# Reading a nanobody's interface with an EthD family reductase

The surface this nanobody covers on its target, an EthD family reductase from Pseudonocardia, runs from a helical stretch through a short loop into a strand. It mixes hydrophobic side chains with a few charged ones. All structures and binding outcomes here come from computer modelling, not from experiment.

Target sequence: MYLLTATYAHPDDPERFLAHFRDVHSPIVRRFPGLRHLSWSRCETADGTPPPDHLIARVGFADRESALAALASPAGKEAVDDLALFAGAGVRIDLGEEVVEL

Starting nanobody: QVQLVESGGSLVQPGGSLRLSCAASGRTSRIWSMGWFRQAPGKEREFVAAIRLLTGSTNYADSAKGRFTLSRDNTKNTVYLQMNSLKPDDTAVYYCAAATKPARIDREGNYDYWGQGTQVTVSS

Residues are numbered sequentially along each chain, not by an antibody scheme. Each variant is compared with the baseline, the best design up to that point.

## Contacts from the three binding loops

The binder's Pro102, in CDR3, rests on the target's Leu83 and Val91 and shares a backbone hydrogen bond with Ala84. Following P102Y, how does binding compare with the baseline?

It is predicted to be far worse. The model finds no dependable placement for the binder, perhaps because tyrosine lacks the compact ring with which proline both fits this spot and restrains the loop.

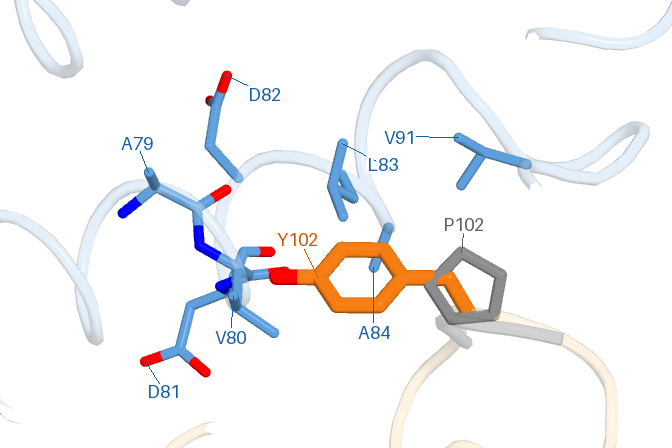
P102Y, laid onto the baseline's pose near the target's Leu83, Ala84 and Val91, with the old side chain gray, the new one orange and target residues blue. The close-ups each come from a single predicted structure, whose polar contacts are dashed; the text goes by what most predictions agree on, which may be fewer bonds.

In CDR2, the binder's Thr55 lies against the target's Lys77 and Val80. Should T55I leave binding intact, or change it?

The prediction is a change for the worse. The binding geometry becomes uncertain. Isoleucine trades a hydroxyl for more hydrocarbon, which may be too bulky so close to the helix.

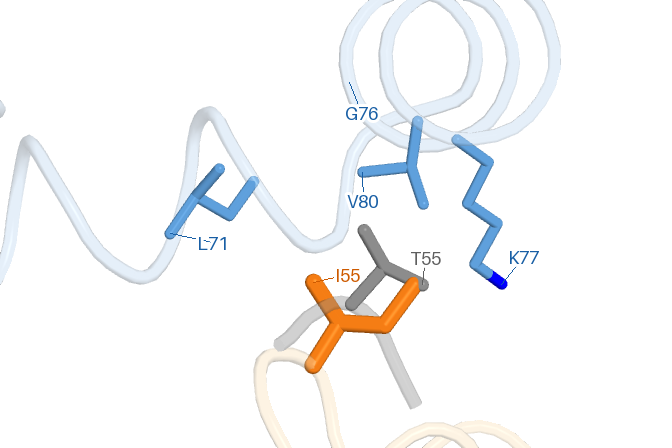
T55I beside the target's Leu71, Lys77 and Val80.

The binder's Trp32, in CDR1, touches the target's Val80, Leu83, Val91 and Ile93, and hydrogen-bonds to the backbone of Val91. Would you expect W32Y to loosen the binder's hold?

Yes, the modelled hold loosens greatly, and no reliable pose emerges. Tyrosine may keep much of the bulk of tryptophan without reproducing its fit or its hydrogen bond.

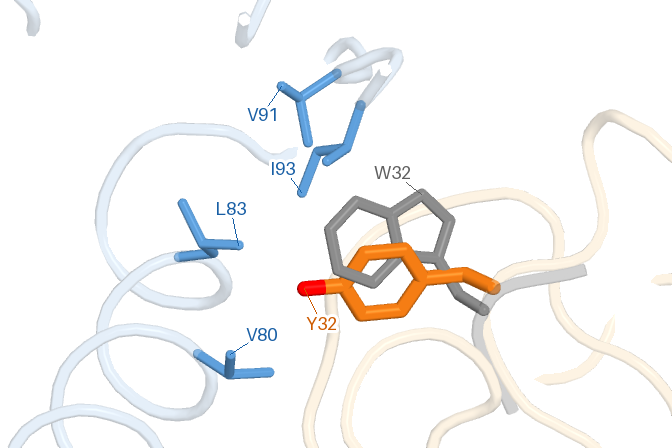
W32Y among the target's Val80, Leu83, Val91 and Ile93.

Lys101 of CDR3 only grazes the target's loop at Gly88 and Ala89. Is K101S deleterious to binding?

No, it is predicted to be about neutral. Serine makes no lasting contact, and neighbouring Pro102 loses its hydrogen bond to the target's Ala84. Neither that bond nor the lysine seems essential, but with no gain, Lys101 stays.

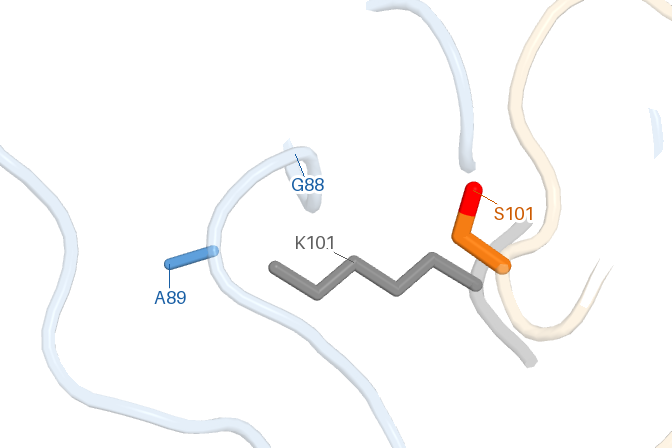
K101S near the target's Gly88 and Ala89.

## CDR1 and the hydrophobic patch

The binder's Trp32 still spans the target's Val80, Leu83, Val91 and Ile93. With W32L, would the binder hold on more firmly?

Yes, far more firmly in the prediction, and this variant becomes the baseline. Leu32 merely brushes Val91. The binder's Pro102 gains contacts with the target's Ala87 and Gly90 while losing its bond to Ala84, and the binder's Ser57 leaves the target's Lys77. Removing the large ring may let the binder settle differently, so a residue with many contacts is not necessarily the best choice.

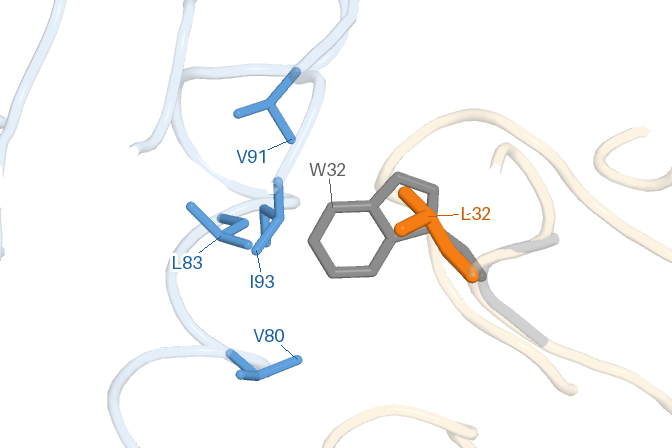
W32L among the target's Val80, Leu83, Val91 and Ile93.

The binder's Leu32 now has only that light contact with the target's Val91. How would you characterise the effect of L32I?

It is strongly unfavourable to predicted binding. Ile32 has no consistent target contact, and the binder's Pro102 loses touch with the target's Gly90. These small changes hardly explain so large a drop. The two side chains are isomers, so isoleucine's branching next to the backbone may disturb the loop.

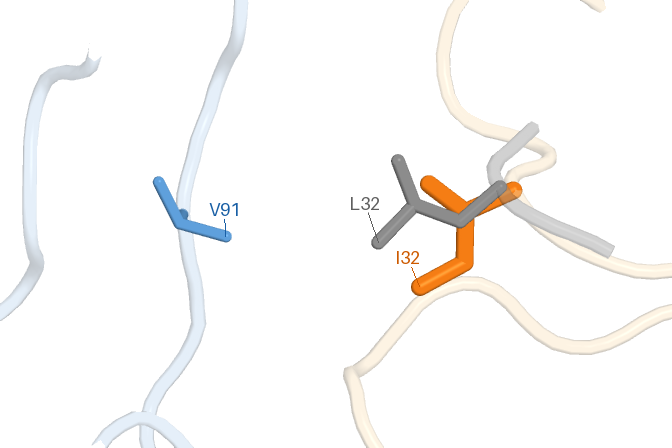
L32I near the target's Val91.

## CDR2 along the helix

The binder's Arg52 forms a salt bridge with the target's Asp81. After R52K, how does the binder compare with the baseline?

It is predicted to bind comparably. Lysine keeps the salt bridge, and the binder's Leu54 picks up a contact with the target's Val80. Either positive side chain appears to serve, and Arg52 is retained.

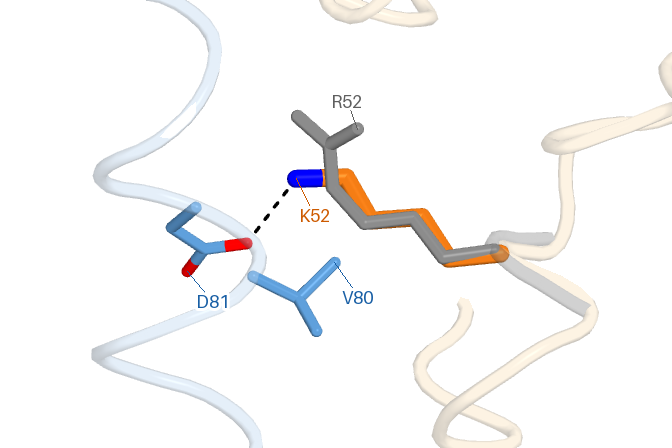
R52K beside the target's Val80 and Asp81.

In the current baseline, the binder's Thr55 contacts the target's Leu71, Lys77 and Val80. Does T55S preserve binding, or alter it?

It alters predicted binding greatly for the better, and is carried forward with W32L. Serine keeps Lys77 and Val80 but gives up Leu71. Elsewhere, the binder's Arg52 and Leu54 gain contact with Val80, and its Lys101 meets the target's Ala89. Dropping one methyl group probably lets the loop sit more snugly on the helix.

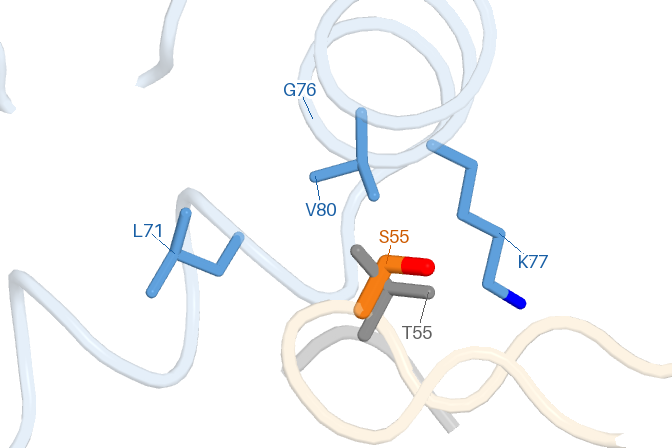
T55S beside the target's Leu71, Lys77 and Val80.

## Between the target's loop and helix

The binder's Pro102 now nestles against the target's Leu83, Ala87, Gly90 and Val91. Would P102S weaken the binder's grip?

Yes, the computed grip weakens sharply, and the complex cannot be placed with confidence. Small size is apparently not enough here: serine is polar and leaves the backbone freer than proline does.

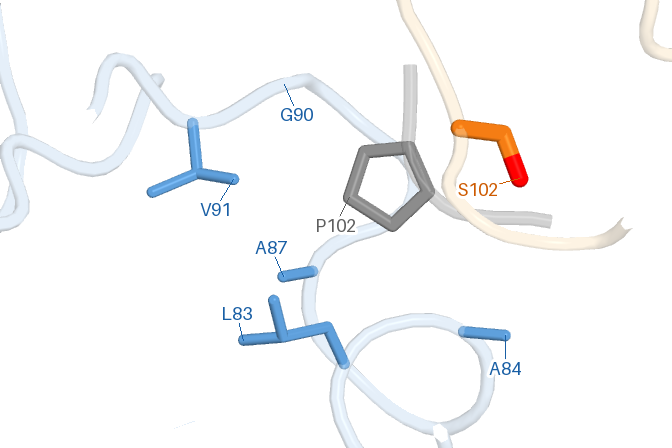
P102S, laid onto the baseline's pose near the target's Leu83, Ala87, Gly90 and Val91.

Ser57 of CDR2 is by now back in contact with the target's Lys77. Does S57R harm binding?

No, it is predicted to be advantageous, and it joins W32L/T55S in the baseline. Arginine keeps the Lys77 contact and reaches the target's Asp81, lying against it and forming a salt bridge. Its length and charge probably explain the gain, giving Asp81 another positive partner alongside the binder's Arg52.

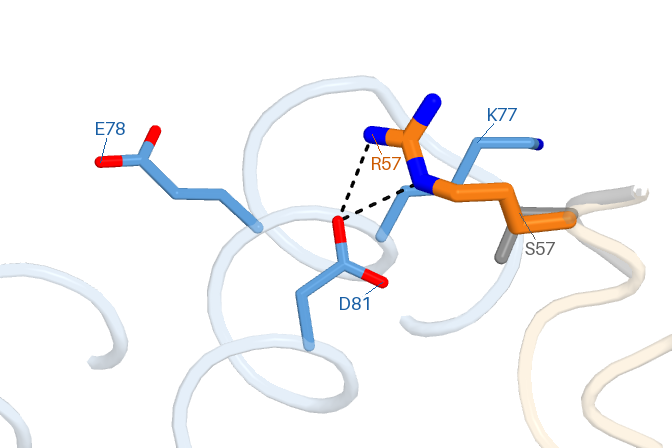
S57R near the target's Lys77, Glu78 and Asp81.

The binder's Ser55 sits against the target's Lys77 and Val80. Would S55H give a firmer hold?

No, the predicted hold is much less firm, with no well-defined pose. An imidazole ring probably needs more room than the helix leaves, consistent with the earlier isoleucine result.

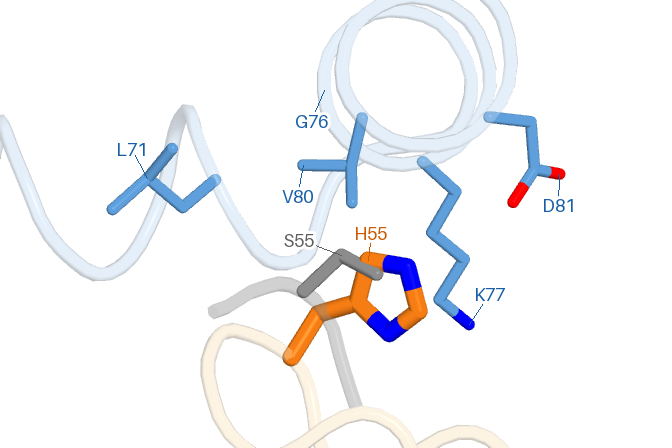
S55H beside the target's Gly76, Lys77 and Val80.

S55T returns the original threonine to that same spot on the target's Lys77 and Val80, this time with the binder's Arg57 present. What is its effect?

It is very unfavourable, and computed binding suffers badly. The model no longer settles on an arrangement, although threonine was accommodated in earlier designs. The extra methyl group seems costly even with the added salt bridge available.

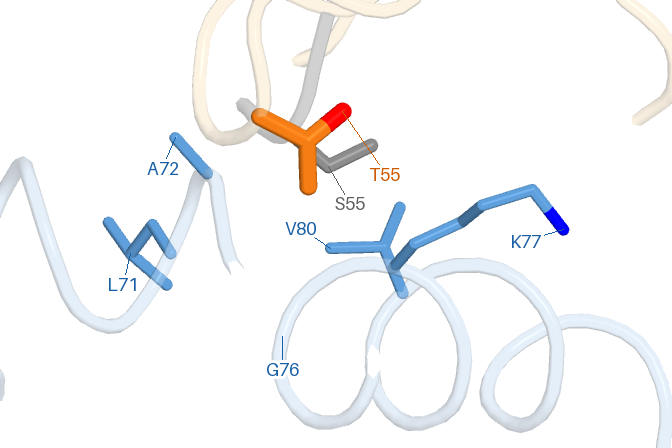
S55T beside the target's Leu71, Lys77 and Val80.

The binder's Pro102 covers a largely nonpolar surface made by the target's Leu83, Ala87, Gly90 and Val91. Following P102I, how does binding compare?

It is predicted to be far worse, and the docking becomes unreliable. Aromatic, small polar and aliphatic replacements have all lost heavily, which suggests that proline's shape and backbone constraint matter more than hydrophobicity alone.

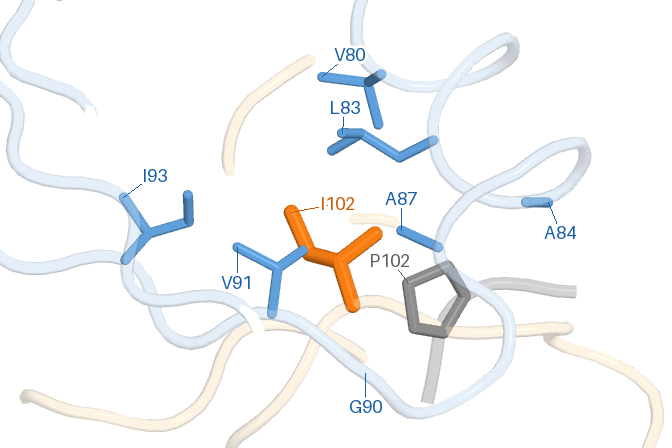
P102I near the target's Leu83, Ala87, Gly90 and Val91.

## The charged and hydrophobic sides of CDR2

The binder's Arg57 lies along the target's Lys77 and pairs with Asp81. Should R57Y leave binding as it is, or change it?

It changes predicted binding much for the worse, leaving no trustworthy pose. Tyrosine cannot form the salt bridge. Since uncharged serine was tolerated here, the rigid ring may also fit poorly.

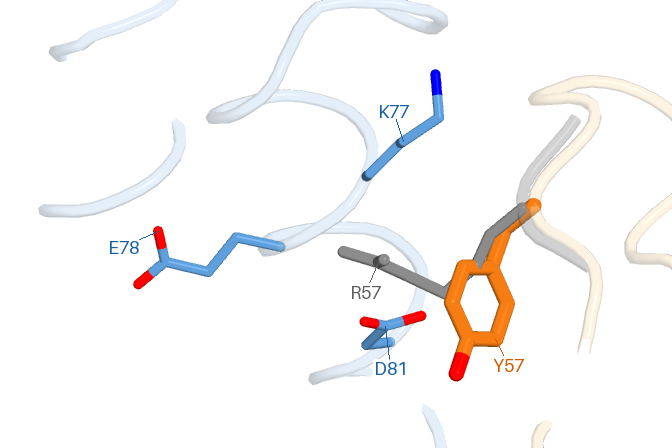
R57Y, laid onto the baseline's pose near the target's Lys77, Glu78 and Asp81.

The binder's Leu54 touches the target's Leu71, Val80 and Ile93. Would you expect L54I to loosen the hold?

Yes, it loosens markedly in the model, and the binder's position is left in doubt. Isoleucine is similarly hydrophobic but branches closer to the backbone, so it may not reach into the patch as leucine does.

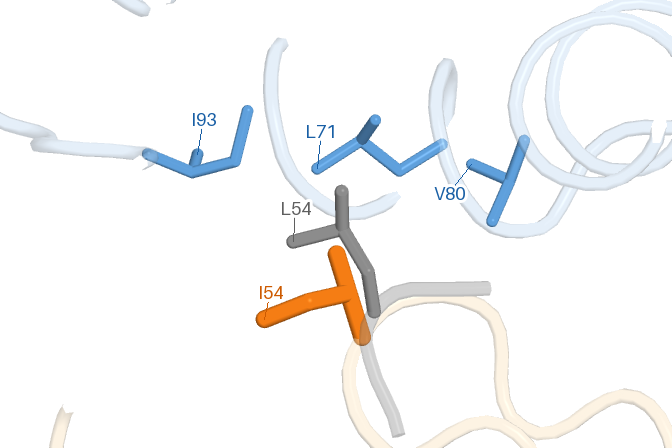
L54I, laid onto the baseline's pose near the target's Leu71, Val80 and Ile93.

L54Y puts an aromatic ring where the binder's leucine meets the target's Leu71, Val80 and Ile93. Is it deleterious?

Yes, it is predicted to be severely so, and no convincing complex appears. A long, flat ring ending in a hydroxyl is probably a poor match for this aliphatic cluster. Together with the isoleucine result, this points to a need for a particular shape.

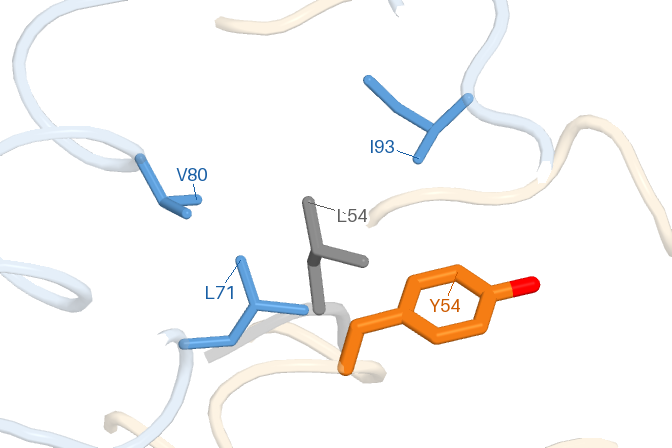
L54Y, laid onto the baseline's pose near the target's Leu71, Val80 and Ile93.

## CDR1 and the strand

The binder's Arg30 lies against the target's Arg92, bringing two positive charges close together. With R30P, would the binder hold on more firmly?

No, far less firmly according to the prediction, and the pose is unresolved. Proline removes the like-charge pairing, but it also removes the long side chain and constrains the backbone of CDR1. Either could outweigh the relief, and this variant cannot separate them.

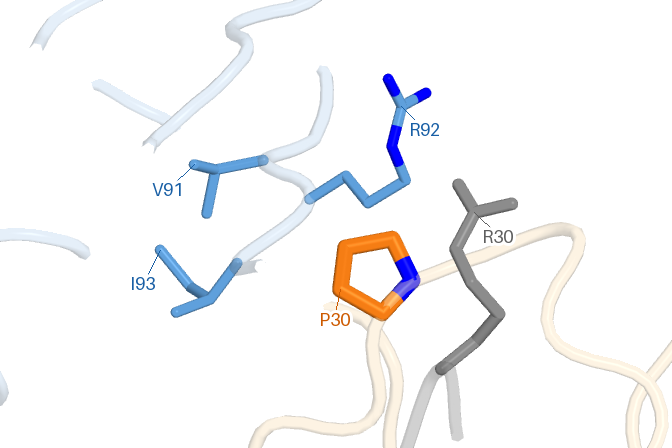
R30P near the target's Val91, Arg92 and Ile93.

## The whole interface

The best design overall is W32L/T55S/S57R. It is predicted to bind far better than the starting nanobody, and its interface is modelled with confidence.

Final sequence: QVQLVESGGSLVQPGGSLRLSCAASGRTSRILSMGWFRQAPGKEREFVAAIRLLSGRTNYADSAKGRFTLSRDNTKNTVYLQMNSLKPDDTAVYYCAAATKPARIDREGNYDYWGQGTQVTVSS

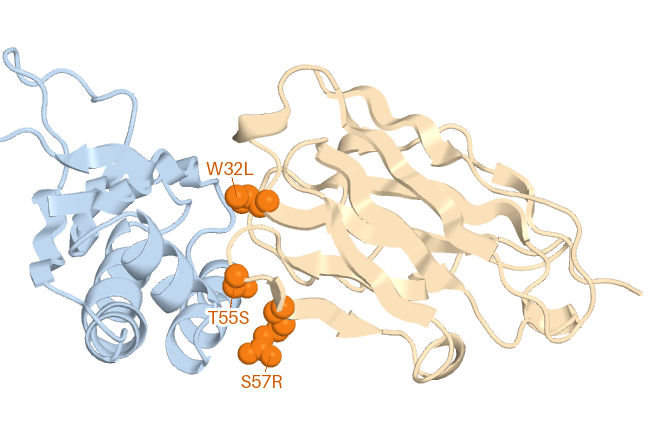
The whole final complex, with the target pale blue, the binder pale orange and the side chains that differ from the start as orange spheres.

The predictions favor a binder that fits the target's hydrophobic surface closely at two points. The binder's Leu54 meets Leu71, Val80 and Ile93, while its Pro102 covers Leu83, Ala87, Gly90 and Val91. Neither accepts any replacement tried. At binder position 32, leucine is preferred to tryptophan, tyrosine and isoleucine, despite having no notable target contact in the final model.

Along the helix, the predictions favor a small serine at binder position 55, against the target's Lys77 and Val80, and positive side chains directed at Asp81. Arginine or lysine serves at position 52, and arginine is the best of those tried at 57. The binder's Arg30 is better kept than changed to proline, despite the like charge of the target's Arg92, whereas the side chain of its Lys101 appears dispensable where tested.

The changes to avoid, on these predictions, are extra bulk at binder position 55, tyrosine at 32, 54, 57 or 102, and seemingly conservative swaps of leucine for isoleucine at 32 or 54.